Side-chain changes in a nanobody designed against LexA

The target was the LexA repressor from Bacillota.

Target sequence: MADNKSKQIFADNLRYYMNKNGKNGTNIIDDLNIKNSTFYNWLSAETYPRIDKIELLADYFGITKADLVEDKTETNKKSTGKEPVDLDKALSEEGMAMFDGQPLSEEYKRALLAMLNTMKDNGK

Starting nanobody, numbered sequentially rather than by an antibody scheme: EVQLVESGGGVVQPGGSLRLSCAASGFTSRIYMVYWYRQAAGIERELIASITSSGSTLYVDSVKGRFTISRDNSENTMYLQMNSLRAEDTGLYYCAAEIYDSETDYYTQYWGQGTLVTVSS

A model of the two together, with the target as the first chain:
């Protein structure tokens, strides 16, 4: 049984790709022949679809299953932001940086800064 | 029966603002999803914004930051605040809503008639 977090992640991703592709619930229900209440239970995070339905939706949107089931918070923020990121500030103790959908620990931030400083000294 | 009626369209200069309203009436149990669409002459109707019953919103890139979708569940009225209007925003604006009927356990989509927005310089 999928937990509530997984249901919410899927519902959020489903809404994202519906909007990106200009599709509403009726479009998808009709196009993919999905039962009305089943589809809206996915959108409301009441239920979690079986893998074959995830594959069907992924194919419909031209995306992968991972795009629907994984937490996209970091990726979605990056895809909407076009400004350069100042790594000095992002990796500072006050900065918030994420990798692979996870906030970097202070240890990782310090390690990355040390590496970048080493490369800067060597890269001339 | 259930009807959606848009209002608030009109003629406005570039850079101006309009607020569209969509009033739902008739037999309504619960409005789940609300969408705003627009249709320019000779173009397919395009989804521009959506809002869930919990207030979560999504926008297409062309309107993000300029348009705000909202809903007043106590009045069964949905809104689209349009700021910084451009000539390319000219078109017919439709609301659509997906309304749940607990007796049939079914979501039905309803559409408004459209309200015209003209951005002319």

All structures and outcomes described here are computed predictions, plausible but not confirmed by measurement.

1. The Y106D change replaced a tyrosine in the binder's CDR3 that lay against target N36. Against the starting design, this variant lost on predicted affinity and was set aside. It could not be placed reliably on the target, so its contacts were unknown. A short, charged aspartate probably could not replace the broad face that an aromatic ring offers to an asparagine amide.

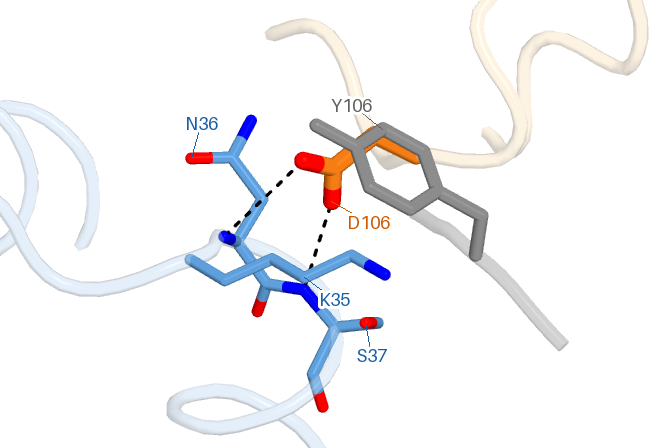
Y106D is shown with the old side chain in gray, the new one in orange, and target K35, N36 and S37 in blue. Here and below, any dashes link polar atoms that lie close in one sampled model; some don't hold up in repeat predictions, and the text doesn't count them.

2. The Y107N change altered the next CDR3 residue, which rested against target N36 and Y40 and hydrogen-bonded to N36 through its backbone. It decreased the binder's predicted affinity, and the starting design remained the current lead. No dependable bound structure emerged. Since asparagine retains the backbone groups needed for that hydrogen bond, the missing ring was the likelier cause.

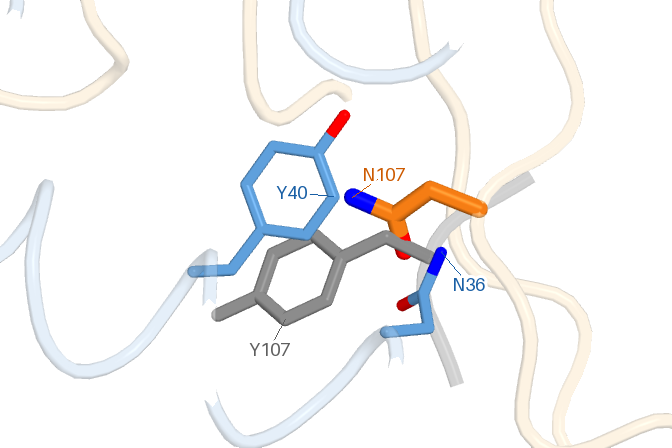
Y107N is shown beside target N36 and Y40.

3. The Y106K change put lysine in place of the binder tyrosine that covered target N36. In this variant, the modelled interaction was weakened, and the tyrosine was kept. The binder's placement was again uncertain. With both a negative and a positive replacement faring worse, the problem seemed to be loss of the ring rather than the sign of the charge.

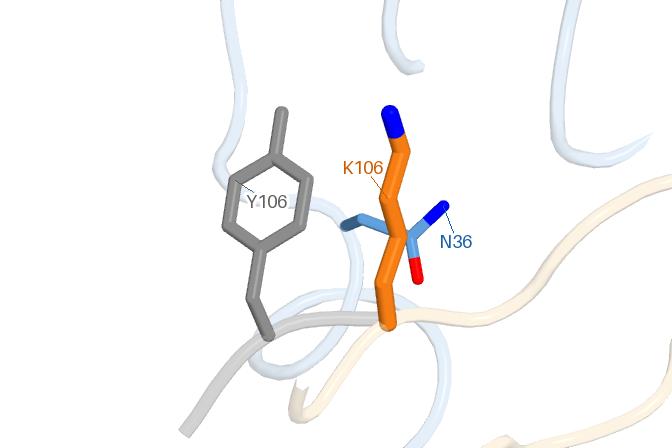
Y106K is shown beside target N36.

4. The Y32F change removed the hydroxyl from a CDR1 tyrosine that sat against Y40 and S44 on a target helix. Its effect was to strengthen predicted binding, and the variant became the current lead. The phenylalanine kept those contacts and also reached target L43. A ring with a nonpolar tip probably suited the neighbouring leucine better than one ending in a hydroxyl, which needs water or another polar partner.

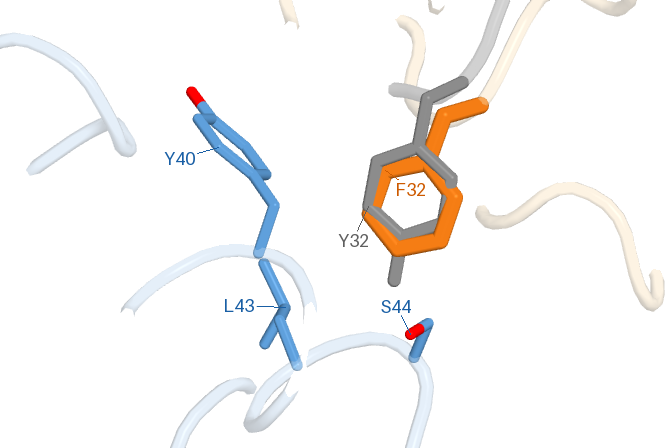
Y32F is shown with target Y40, L43 and S44.

5. The L58F change enlarged a CDR2 leucine that, in the current lead, touched target R15, Y16 and N19. Against that lead, the variant lost on computed affinity and was dropped. Its bound arrangement was too uncertain to interpret, although a rigid ring may have fitted this helix surface less well than the smaller leucine.

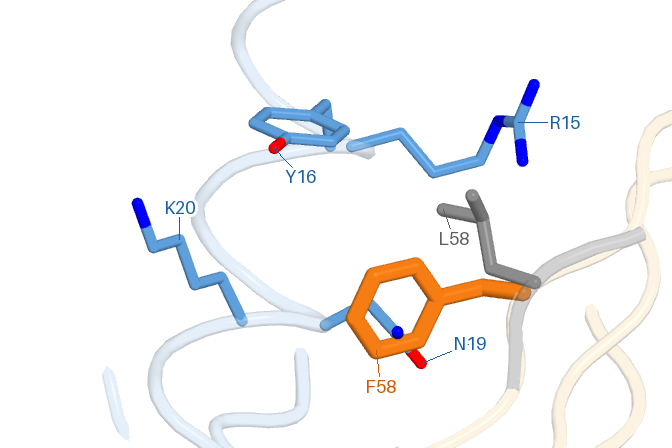
L58F is shown with target R15, Y16, N19 and K20, with the variant overlaid on the earlier design's pose.

6. The S53D change introduced a negative charge at a CDR2 serine that had no consistent contact with the target. It increased the binder's predicted affinity, so the current lead now carried Y32F and S53D. The aspartate had no regular partner on the target either, and contacts did not explain the gain. Longer-range electrostatics or an effect on loop shape were possibilities only.

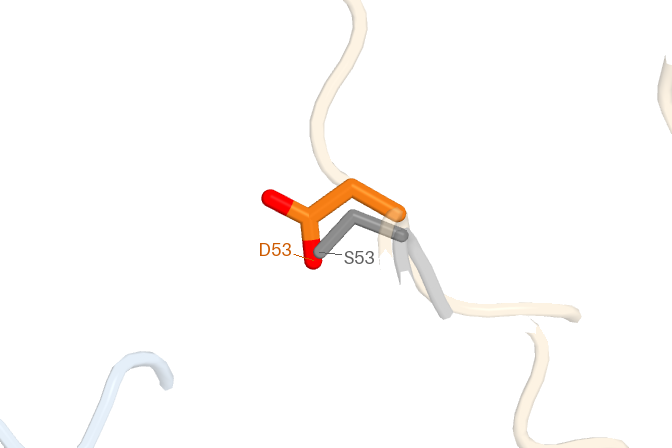
S53D is shown with no target residue near enough to be drawn.

7. The L58Y change put tyrosine at the CDR2 position where leucine now lay against target R15 and N19. In this variant, the modelled interaction was greatly weakened, and the current lead stood. The tyrosine touched target N19 and K20 but not R15, and the backbone of binder Y59 lost its hydrogen bond to N19. Accommodating the larger ring appeared to pull this stretch of CDR2 out of alignment with the helix.

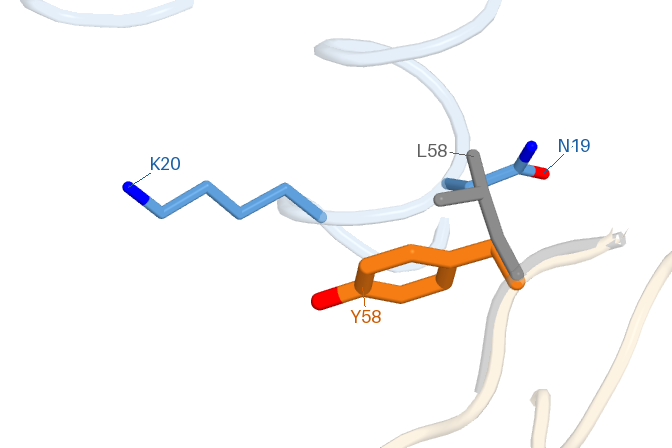
L58Y is shown with target N19 and K20, with the old binder overlaid on the new pose.

8. The F32L change exchanged the CDR1 ring that contacted target Y40, L43 and S44 for a smaller, branched side chain. It sharply weakened predicted binding, and F32 was retained. Leucine still met target Y40 and S44 but no longer reached L43. Farther away, binder L47 lost contact with target G22, and the backbone hydrogen bond from binder Y59 to target N19 disappeared. Hydrophobicity alone seemed insufficient here: the ring's reach and flat shape probably helped seat the whole binder.

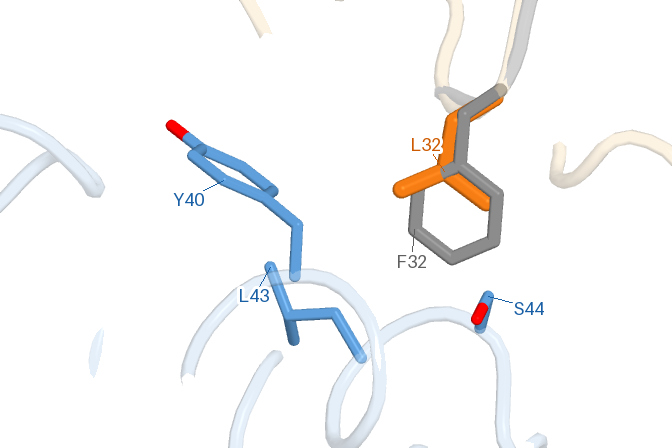
F32L is shown with target Y40, L43 and S44, with the old binder overlaid on the new pose.

9. The L58K change gave the binder a long, positively charged side chain where leucine rested on target R15 and N19. Against the current lead, the variant lost heavily on predicted affinity and was discarded. No trustworthy placement was obtained. Repulsion from target R15 may have contributed, but uncharged rings had also fared badly, so the shared cause was more likely the loss of leucine's compact fit.

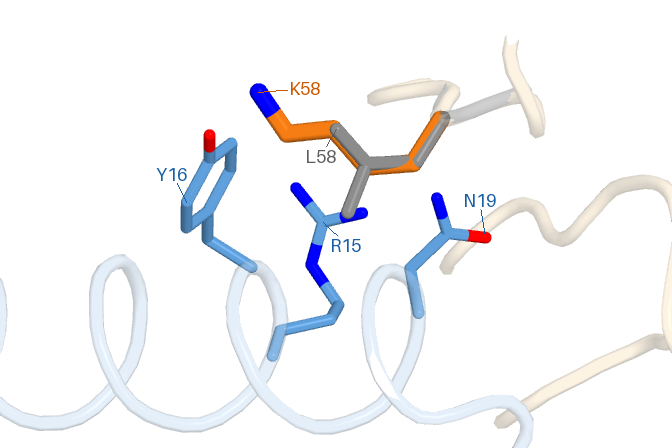
L58K is shown with target R15, Y16 and N19, with the variant overlaid on the earlier design's pose.

10. The T57A change trimmed a CDR2 threonine that only grazed target R15. It greatly increased the binder's predicted affinity and joined Y32F and S53D in the current lead. Alanine itself remained at the fringe of R15, but binder S50 and the backbone of binder S56 now formed hydrogen bonds to that arginine. The benefit therefore looked indirect. Threonine branches close to the backbone and restricts its shape, and removing that branch may have let the loop settle around the arginine.

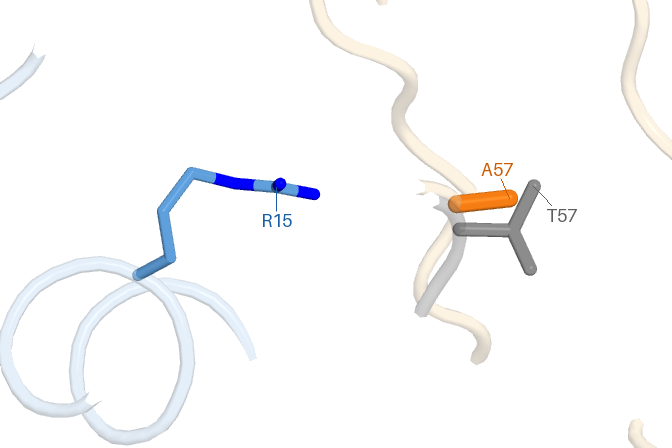
T57A is shown beside target R15.

11. The E98L change placed a nonpolar residue in CDR3, where glutamate hydrogen-bonded to the backbone of target G25 and T26 and both touched and hydrogen-bonded to target Y40. In this variant, the computed interaction was severely weakened, so E98 stayed. Leucine kept only the packing against Y40, and the binder shifted on the target. Binder F32 lost contact with target Y40 and L43, and binder Y35 no longer rested on target N24. In the new position, binder D105 hydrogen-bonded to target S37, while binder Y107 touched S37 and hydrogen-bonded to target N41. These additions did not compensate, which suggested that the carboxylate had anchored the binder's orientation.

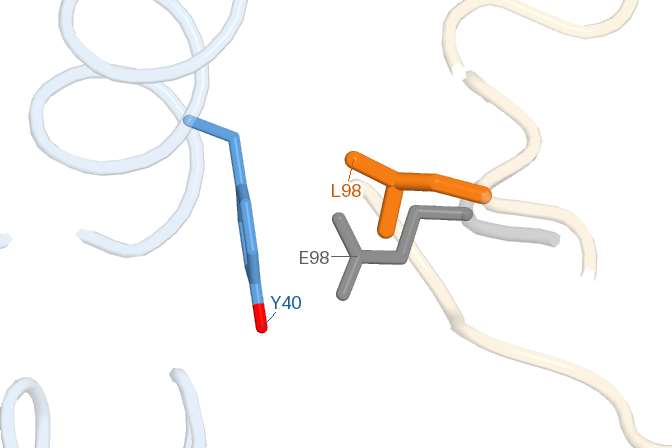
E98L is shown with target Y40, with the old binder overlaid on the new pose.

12. The E98D change kept the charge but removed a methylene from the binder glutamate that bridged target Y40 and the backbone of G25 and T26. Its effect was to weaken predicted binding, and it was not carried forward. Aspartate still touched and hydrogen-bonded to Y40 but no longer bonded to the target backbone. Binder M33 also lost contact with target L43, and binder Q109 lost its hydrogen bond to target N24 and its packing against T26. The site apparently needed glutamate's length as well as its carboxylate.

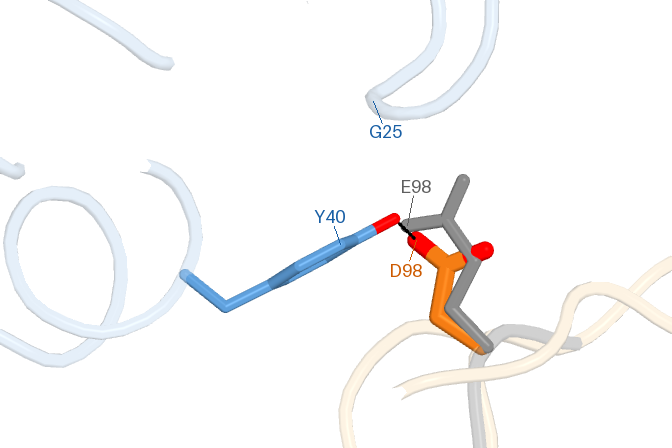
E98D is shown with target G25 and Y40, with the old binder overlaid on the new pose.

13. The T52S change took a methyl group from a CDR2 threonine that leaned on target R15. Against the current lead, the variant roughly tied on predicted affinity and did not replace it. Serine made only glancing contact with R15, and the side chain of binder S56 lost its hydrogen bond to that arginine. Neither the methyl group nor this bond seemed to contribute much, perhaps because water can readily satisfy a serine hydroxyl.

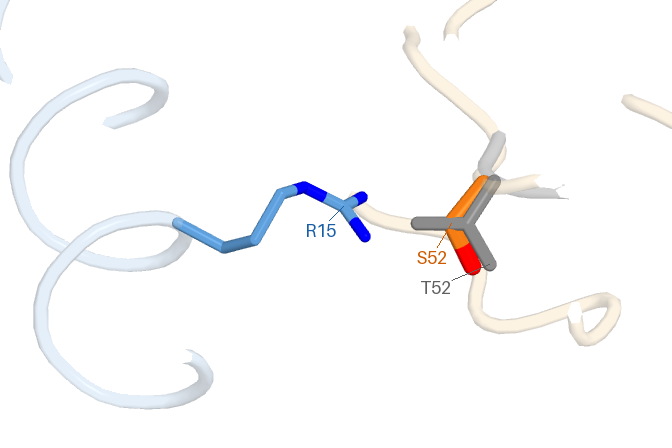
T52S is shown beside target R15.

14. The L58Y change was made again, now in a binder carrying T57A, where the leucine still contacted target R15 and N19. It markedly decreased predicted affinity, leaving the current lead in place. Tyrosine lay against target R15, Y16 and N19 and hydrogen-bonded to the backbone of target D12. However, R15 lost its hydrogen bonds to binder S50 and to both the backbone and side chain of binder S56. The ring's own contacts probably came at the expense of more valuable ones made by its neighbours.

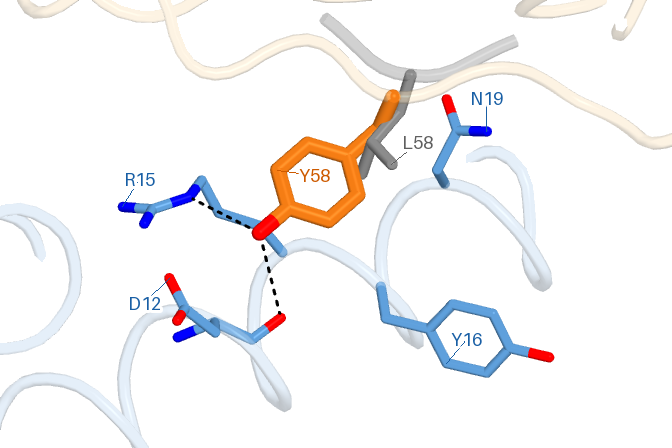
L58Y is shown with target D12, R15, Y16 and N19.

15. The L58F change was also repeated alongside T57A, replacing the binder leucine that met target R15 and N19. In this variant, the modelled interaction was greatly weakened, and leucine was retained. Phenylalanine contacted target Y16 and N19 but not R15, and the hydrogen bonds from binder S50 and S56 to R15 were again lost. Because this happened with or without a hydroxyl, the bulk of the ring was the likely cause.

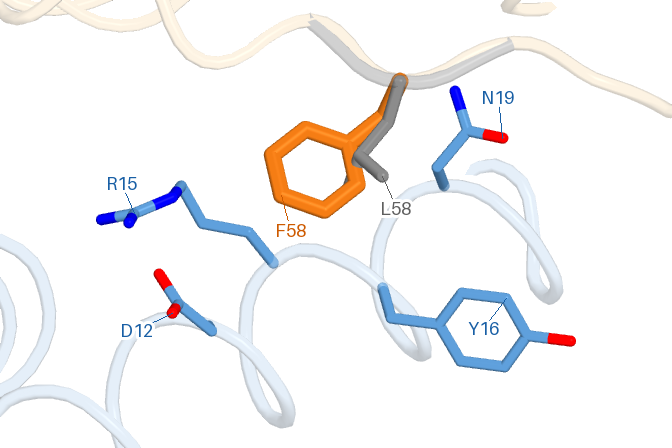
L58F is shown with target D12, R15, Y16 and N19, with the old binder overlaid on the new pose.

The best design overall was variant 10, which carried Y32F, S53D and T57A. Its predicted binding was far better than that of the starting nanobody, and its interface was modelled with confidence.

Final sequence: EVQLVESGGGVVQPGGSLRLSCAASGFTSRIFMVYWYRQAAGIERELIASITDSGSALYVDSVKGRFTISRDNSENTMYLQMNSLRAEDTGLYYCAAEIYDSETDYYTQYWGQGTLVTVSS

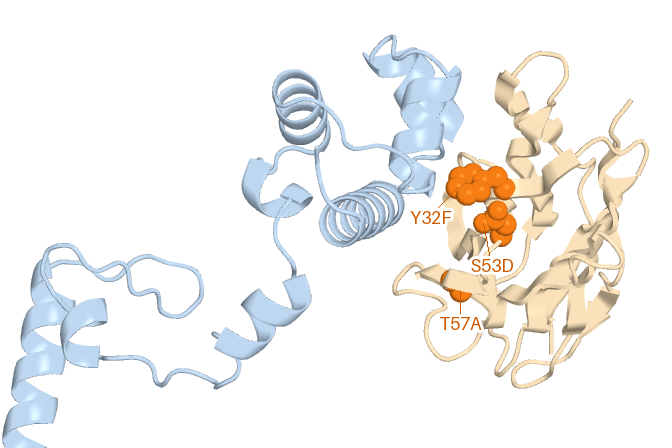
The whole final complex is shown with the target in pale blue, the binder in pale orange, and the side chains that differ from the start as orange spheres.

At the target helix bearing R15 and N19, the predictions favored a closely fitting CDR2. Binder position 58 did best with leucine, while aromatic rings and lysine were choices to avoid. Alanine at 57 was preferred to threonine, apparently because it let binder S50 and S56 hydrogen-bond to R15, while the backbone of binder Y59 held N19. Position 52 accepted threonine or serine, and aspartate was favored over serine at 53 for reasons the contacts did not reveal.

Around target Y40, the predictions favored phenylalanine at binder position 32, which reached target L43 where tyrosine and leucine did not. At binder position 98 they favored glutamate, long and polar enough to link Y40 with the target backbone at G25 and T26, over a shorter or nonpolar side chain. Beside target N36, tyrosines at binder positions 106 and 107 were preferred to the nonaromatic replacements tried. Binder M33, Y35, Y37, L47 and Q109 completed the interface but were never varied. Overall, the predictions favored preserving the hydrogen bonds around target R15 and G25, and avoiding side chains that brought new contacts while disrupting those bonds.